# Nanobody edits against the Methylococcus UPF0250 protein GNH96_02860

Target sequence: MSLDELLDFPCEFPIKVFGSAEGGFAASVEAAVRLAAPELEEVSVTVRASGGGRFVAVTVTITASSQAQIEAIYGRIGTLPGVLMVL

Starting nanobody (VHH): EVQLQASGGGFVQPGGSLRLSCAASGAIDPNDPKGWFRQAPGKEREFVSAIVSLPFERHYYADSVKGRFTISRDNSKNTVYLQMNSLRAEDTATYYCAWIKVDEYDIRTFYWGQGTQVTVSS

The predicted pose of the binder on its target:
């Protein structure tokens, strides 16, 4: 089942990135999102410790416009150093 | 509760291959993230690979195994696999499968298997 069948765009879409606790990781995630989707204006970013402090969970919330936009964002984030997985 | 049984470890020469399996039972959702971690003696448990199914299927690998290991799954058997090729001595570890329960904003719980030993030695 595709995202186009499940979602009415535009919609709020949270992307949760689990990765390195080293400084600058959240900024790298936001930069990757904006490179993959330069048309975005507002990008909400929150950060919290996860996995008992072994890594961080960065939540990036966007107003998503299409399945292709979401896929591009996941693809760009997935190549970043320090990313374990993206939910 | 999720119960996990990992298998497929063994002794192998450098450059060899092994395939790990992890069968899950209990409160199983095929869309739960799942994968593999490993722990060598005296080291912390480290991420190896994961499958994340939502919103669409994606596979993740630690840099140290990229290009050599392939994760896959069989939902009809509630099983996740790790194909390990071009094995090296540094891959020697106990390999643990993990099944991950998530909610909207976080990982709620990791369920771990017992582990299966992989030893790569000449």
């Amino acid at each position: 089942m595709s995202l186009d069948e499940l979602l009415d765009f535009p919609c709020e879409f949270p992307i949760k990135v689990f990765g390195s606790a080293e400084g600058g990781f959240a900024a790298s995630v936001e930069a990757a999102v904006r490179l993959a989707a330069p048309e975005l204006e507002e990008v909400s970013v929150t950060v919290r410790a996860s996995g008992g402090g072994r890594f961080v969970a960065v939540t990036v919330t966007i107003t998503a416009s299409s399945q292709a936009q979401i896929e591009a964002i996941y693809g760009r984030i997935g190549t970043l150093p320090g990313v374990l997985m993206v939910l | 509760e999720v119960q996990l049984q990992a298998s497929g470890g063994g002794f192998v020469q450098p450059g060899g291959s092994l395939r790990l399996s992890c069968a899950a039972s209990g409160a199983i959702d095929p869309n739960d993230p799942k994968g593999w971690f490993r722990q060598a003696p005296g080291k912390e448990r480290e991420f190896v690979s994961a499958i994340v199914s939502l919103p669409f299927e994606r596979h993740y690998y630690a840099d140290s195994v990229k290009g050599r290991f392939t994760i896959s799954r069989d939902n009809s058997k509630n099983t996740v696999y790790l194909q390990m090729n071009s094995l090296r001595a540094e891959d020697t570890a106990t390999y643990y499968c993990a099944w991950i329960k998530v909610d909207e904003y976080d990982i709620r719980t990791f369920y771990w298997g017992q582990g299966t030993q992989v030893t790569v030695s000449s």

The site covered a set of target strands, including Lys16, Phe18, Arg48, Phe55 and the stretch from Leu84 to Leu87, along with helical residues Leu3, Glu71 and Tyr74. The nanobody's CDR2 reached the helices, framework residues Phe47 and Tyr60 met the strand around target Leu84, and CDR3 lay across the strands. Numbering is sequential along each chain, not an antibody scheme. All structures and binding outcomes here were predicted from modeled complexes, not measured.

## Y105W/I107V

Per the model, Y105W/I107V probably did not alter affinity relative to the starting design. In CDR3, Tyr105 had only grazed target Lys16, whereas the larger Trp lay against Lys16, Val17, Ala57 and Leu87. Shortening Ile107 to Val kept target Phe55 but gave up Phe18, and binder Glu104 lost its backbone hydrogen bond to Lys16. Gains and losses may have canceled, and the starting design remained the current lead.

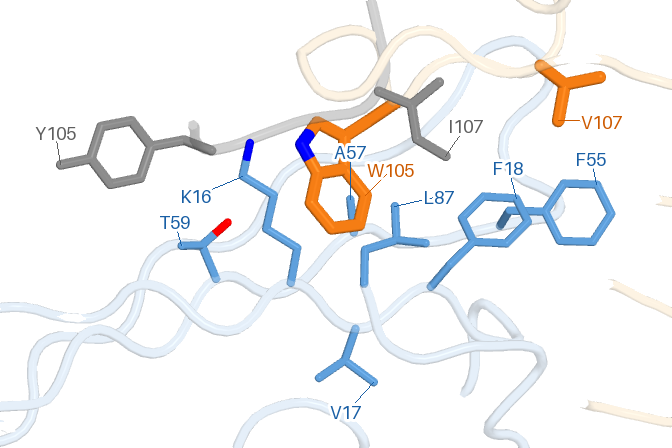
Y105W/I107V near target Lys16, Phe18, Phe55 and Leu87, with old side chains gray, new ones orange and target residues blue. Only one of the repeated predictions is pictured each time, with dashes for its possible hydrogen bonds; the discussion ignores those that don't recur across predictions.

## L54A/R108L

The next change, L54A/R108L, gave a tighter predicted hold on the target. CDR2's Leu54 had only brushed target Leu87, and Ala made no lasting contact. In CDR3, Arg108 had lacked a steady partner, but Leu settled against target Phe18 and Met85, plausibly suiting their nonpolar surfaces better. The pose shifted, bringing binder Val102 onto Phe18 as Ile107 left it. The pair became the current lead, though this design could not divide the credit.

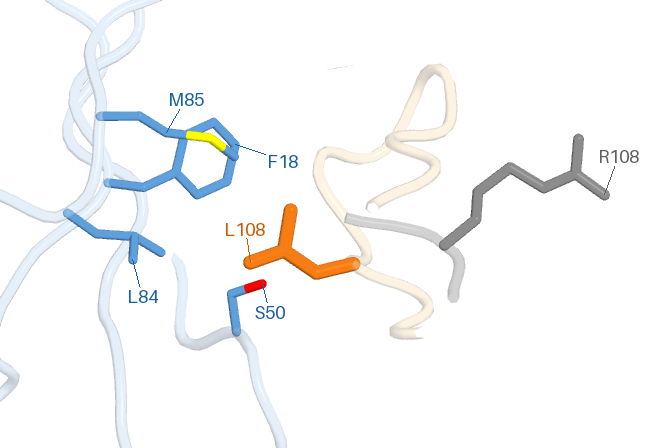
R108L with target Phe18, Ser50, Leu84 and Met85, the old binder overlaid on the new pose.

## S53N/Y105D

Put simply, S53N/Y105D was predicted to leave the binder sticking about as before. Neither Ser nor Asn at CDR2 position 53 held steady contact with the target. Tyr105's backbone had hydrogen-bonded to target Arg48, which Asp barely reached despite its opposite charge. Neither original side chain seemed essential, and the current lead stayed.

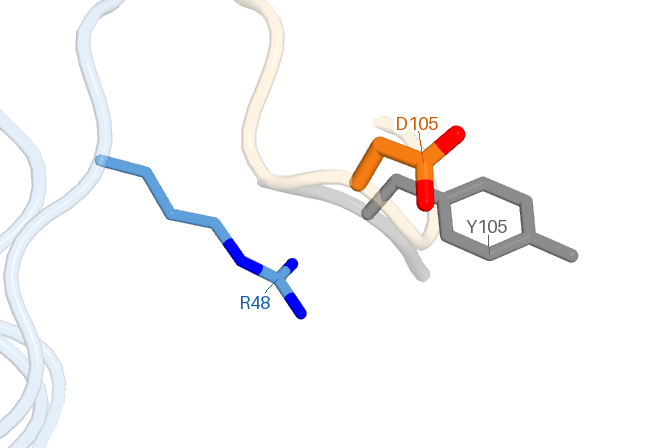
Y105D beside target Arg48.

## V52F/L108M

According to the model, V52F/L108M probably lowered affinity sharply and was dropped. Phe at CDR2 position 52 met the same target Met85 and Leu87 as Val had, while Met108 added Phe55 and Leu84 to Leu's partners. However, binder Pro33, Phe47 and Pro55 lost contact with Met85, Leu84 and Leu3, respectively. The bulkier ring or the more flexible Met may have disturbed the surrounding fit.

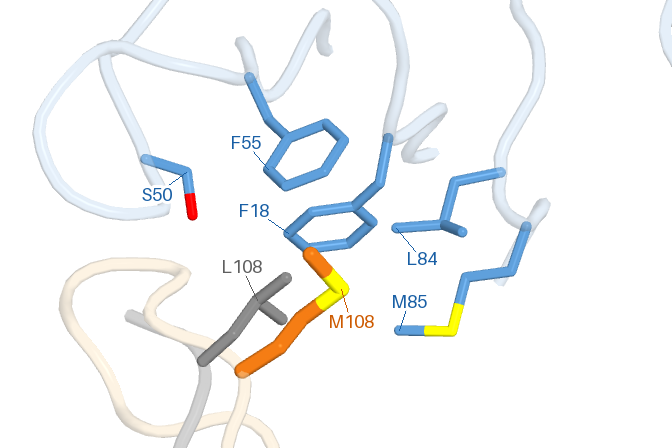
L108M among target Phe18, Phe55, Leu84 and Met85.

## P33A/Y105P

With P33A/Y105P, the modeled hold was neither tighter nor looser. CDR1's Pro33 had rested on target Met85, whereas Ala only skimmed Leu87. The backbone at position 105 traded its hydrogen bond to target Arg48 for bonds to Lys16 and Thr59. In the shifted pose, a salt bridge between binder Glu44 and target Arg54 may have helped offset the lost packing. The current lead was kept.

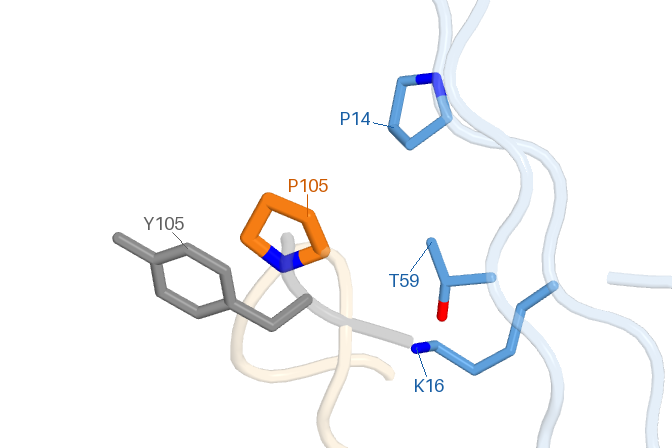
Y105P with target Pro14, Lys16 and Thr59, the old binder overlaid on the new pose.

## D106E/F110T

D106E/F110T was expected to make the binder stick much less tightly. CDR3's Asp106 had formed salt bridges with target Lys16 and Arg48, lain against Phe18 and Ala57, and bonded through its backbone to Ser50. The longer Glu retained only Arg48, suggesting that charge alone was not enough. Thr110 also lost the contact Phe had made with target Phe55, and the pose moved. Either edit could have been responsible, and neither was kept.

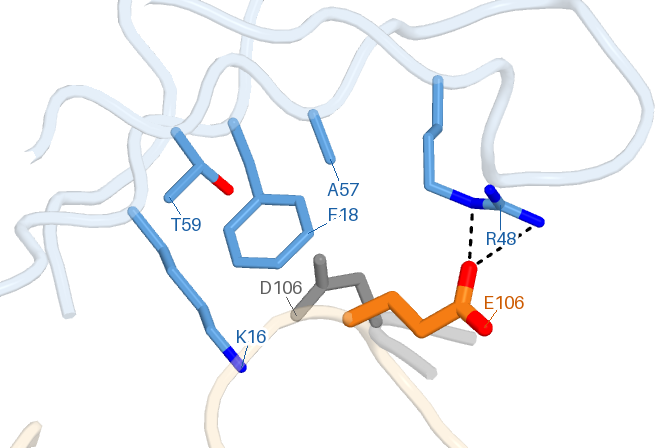
D106E among target Lys16, Phe18, Arg48, Ala57 and Thr59.

## V102I

Per the model, V102I probably reduced affinity and was set aside. At this CDR3 position, Ile touched target Phe18 and Leu87 just as Val had, but binder Tyr105 lost its backbone hydrogen bond to Arg48. The extra carbon may have nudged the loop, though the contacts offered little explanation.

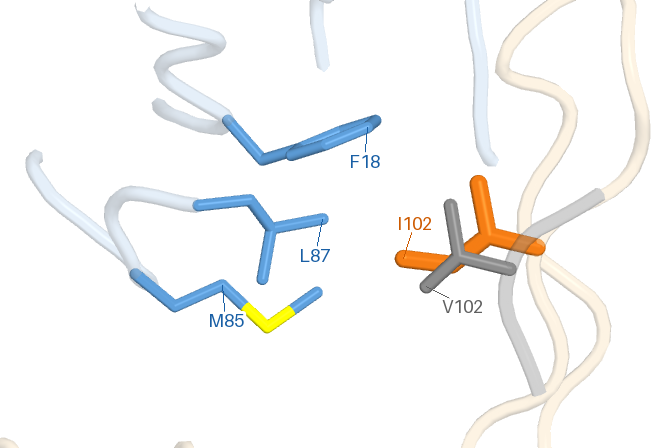
V102I beside target Phe18, Met85 and Leu87.

## P55T/D106T

The predicted effect of P55T/D106T was a looser hold. In CDR2, Thr55 kept target Leu3 but lost the contact Pro had made with Tyr74. Neutral Thr106 touched target Lys16 and hydrogen-bonded to Thr59, but could not replace Asp's salt bridges. The pose shifted as well. Lost charge pairing and a less rigid CDR2 were both plausible causes, and the current lead stood.

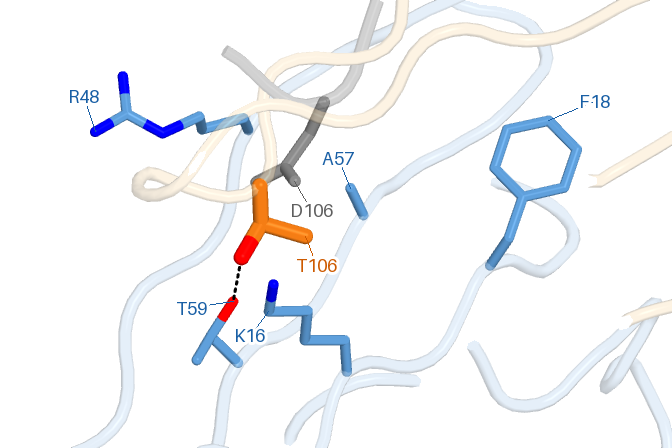
D106T among target Lys16, Phe18, Arg48, Ala57 and Thr59.

## I107E

In short, I107E made the modeled binder stick more tightly. In the current lead, Ile107 had only a glancing contact with target Ser50. Glu lay against Ser50 and hydrogen-bonded to the backbone of Gly51 and Gly52, and binder Glu104 and Asp106 gained contacts with Arg48. A carboxylate can accept hydrogen bonds from exposed backbone amides, which likely suited this glycine-rich loop. This design became the current lead.

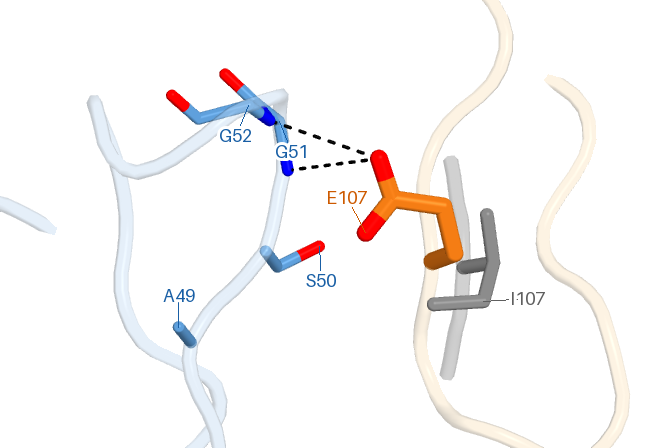
I107E beside target Ala49, Ser50, Gly51 and Gly52.

## L108R

The model indicated that L108R, which restored the starting residue, probably lowered affinity greatly. Leu had sat against target Phe18, its backbone bonded to Ser50. Arg only grazed Lys16, Ala57 and Leu87, and the pose shifted, pulling binder Tyr60 off target Gly78 and Val83. A positive charge likely fitted poorly on this nonpolar patch near Lys16. Leu was retained, and the result suggested that it had driven the gain from L54A/R108L.

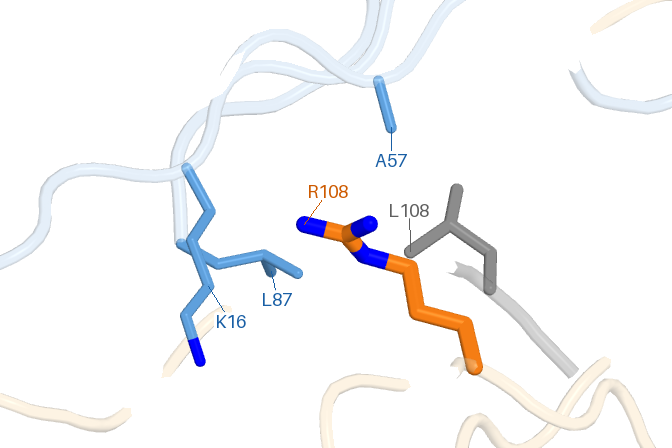
L108R with target Lys16, Ala57 and Leu87, the old binder overlaid on the new pose.

## D106Y/F110Y

For D106Y/F110Y, the computed hold was far looser. Of Asp's partners on the target, the bulky, uncharged Tyr106 kept only Lys16, with no salt bridge. Tyr110 left target Phe55 and scarcely reached Met85. New salt bridges from binder Glu44 to target Arg54 and from Glu107 to Arg48 apparently did not compensate. The pair was discarded, with the blame again undivided.

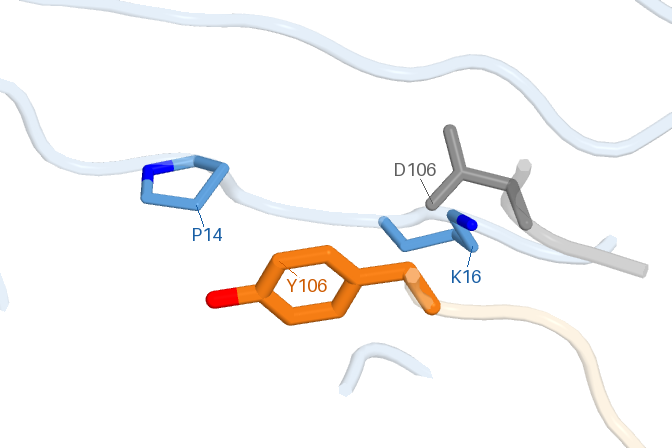
D106Y with target Pro14 and Lys16, the old binder overlaid on the new pose.

## V52T/Y105D

Put simply, V52T/Y105D was predicted to make the binder stick more tightly, and it became the current lead. Thr52, close to Val in shape, kept target Met85 and Leu87, while Asp105, like Tyr before it, hardly touched Arg48. Binder Pro33, Pro55 and Phe56 gained contacts with Leu87, Phe13 and Ile70, respectively, although Arg58 lost its hydrogen bond to the Val86 backbone and Glu104 its bond to Arg48. CDR2 may have seated better. The earlier neutral result for S53N/Y105D hinted at Thr52 as the cause, but neither edit was tested alone.

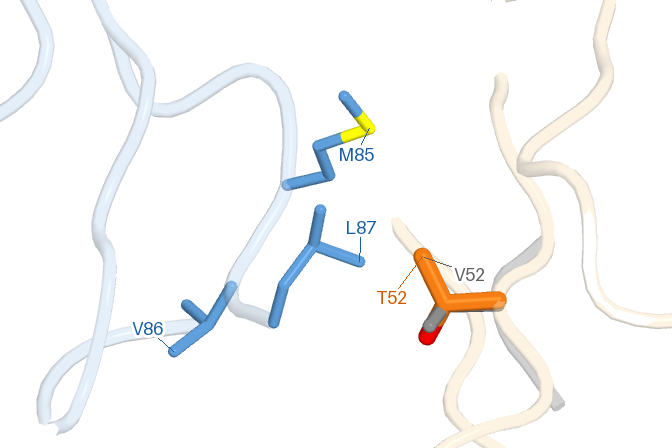
V52T beside target Met85, Val86 and Leu87.

## L108Y

Per the model, L108Y probably weakened binding and was not kept. Leu had contacted target Phe18 and Phe55, with a backbone hydrogen bond to Ser50. Tyr kept Phe18 but exchanged the others for Ala57 and Leu87, while binder Val102 and Asp106 both came off Phe18. The ring seemed too large to share that surface with its neighbors.

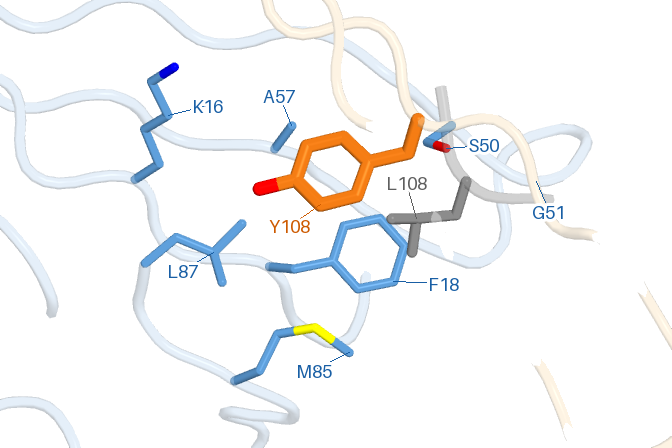
L108Y among target Lys16, Phe18, Ser50, Ala57 and Leu87.

## L108G

The change L108G left the predicted hold much looser. Without a side chain, Gly merely skimmed target Phe18, Ser50 and Gly51. Binder Asp106 lost Phe18, and framework Arg45 lost its backbone hydrogen bond to target Arg54, their like charges now close together. Lost nonpolar packing and a floppier loop were likely causes, and Leu stayed.

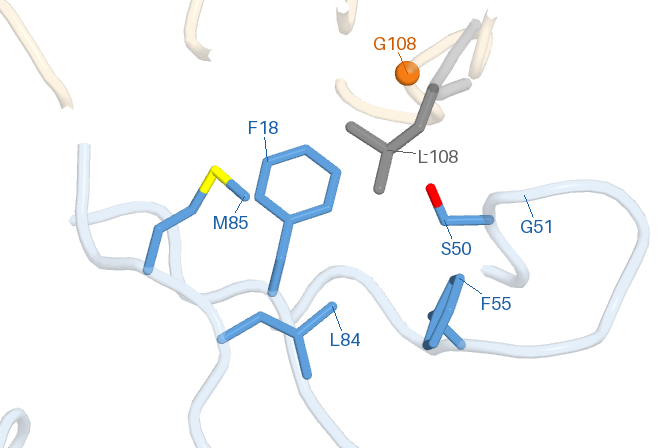
L108G among target Phe18, Ser50, Gly51, Phe55 and Met85.

## R58L

With R58L, the binder was expected to stick just as before. Arg and Leu at this CDR2 position both rested against target Tyr74. Arg's hydrogen bond to Val86 was already absent in the current lead, so a nonpolar chain apparently served equally well. The edit was not carried forward.

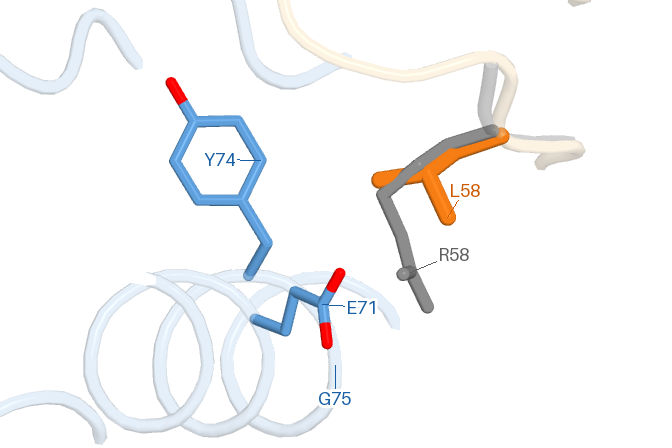
R58L beside target Glu71, Tyr74 and Gly75.

## L108E/F110K

By the model's estimate, L108E/F110K probably cut affinity steeply. Glu108 kept target Phe18 and formed a salt bridge with Arg48, but binder Asp106 lost its own bridge to Arg48 and its bond to Ser50. Both edited positions left target Phe55, with Lys110 only brushing Ser50 and Gly51. The charges likely suited this aromatic surface poorly, and the acids may have competed for Arg48. The current lead was unchanged.

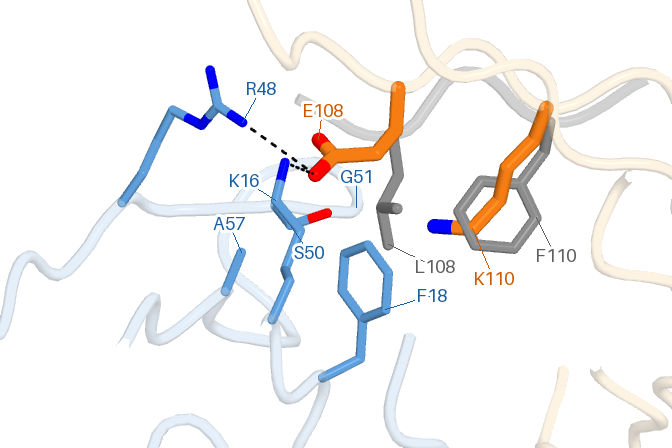
L108E/F110K among target Lys16, Phe18, Arg48, Ser50 and Gly51.

## R58H/I100V

The modeled effect of R58H/I100V was a looser hold, so the pair was dropped. His58 still lay against target Tyr74, as Arg had. In CDR3, Ile100 had pressed against target Met85, which the shorter Val barely reached. That gap was the more visible explanation, though a cost from His could not be excluded.

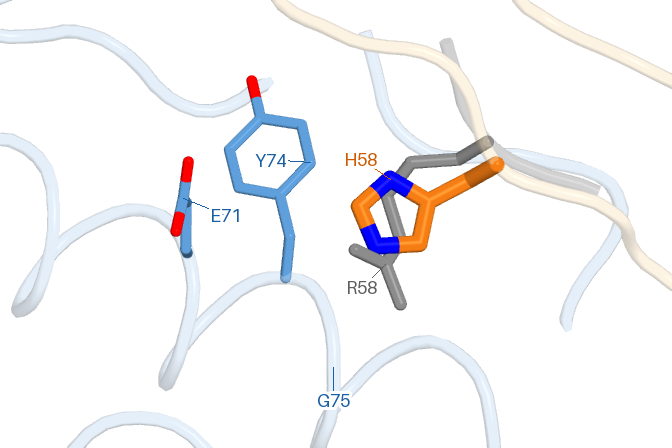
R58H beside target Glu71, Tyr74 and Gly75.

## The final design

The best design carried V52T/L54A/Y105D/I107E/R108L. Its predicted binding was far better than that of the starting nanobody, and its interface was modeled with confidence.

Final sequence: EVQLQASGGGFVQPGGSLRLSCAASGAIDPNDPKGWFRQAPGKEREFVSAITSAPFERHYYADSVKGRFTISRDNSKNTVYLQMNSLRAEDTATYYCAWIKVDEDDELTFYWGQGTQVTVSS

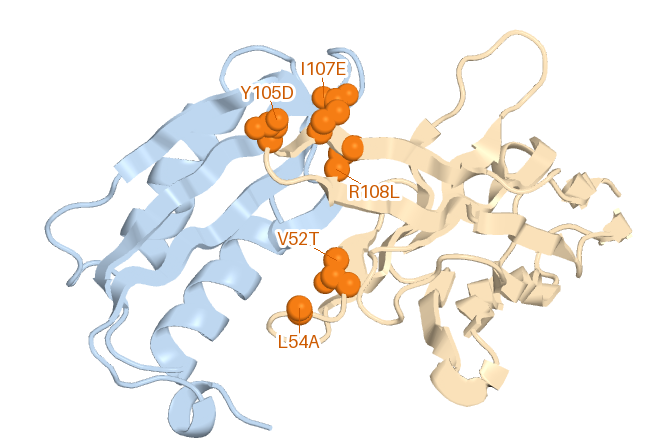
The final complex, with the target pale blue, the binder pale orange and side chains that differ from the start as orange spheres.

## What this target wants from a binder

The predictions favored a CDR3 that matched nonpolar and polar patches lying side by side. Position 108 did best with Leu, a medium-sized, branched side chain against target Phe18 and Phe55; Arg, Tyr and Gly each did worse on their own. Position 107 favored Glu, bonded to the backbone of target Gly51 and Gly52. The short acid Asp106 bridged target Lys16 and Arg48, and Phe110 covered Phe55. Every design replacing either fell behind, although always with a second edit present.

Elsewhere, the models favored compact, snug packing: binder Pro33, Thr52 and Ile100 on target Met85, Val102 on Phe18, and Pro55 and Phe56 against the helices around Leu3 and Tyr74. Framework Phe47 and Tyr60 held the strand from target Leu84 to Val86, with Tyr60 bonding to its backbone. Binder position 105 appeared tolerant, and position 58 accepted Leu as readily as Arg.

The predictions argued against charge at binder position 108, extra bulk at 102 or 108, and possibly a large ring at 52 or a shorter side chain at 100. New contacts tended not to pay when they came at the expense of neighboring ones.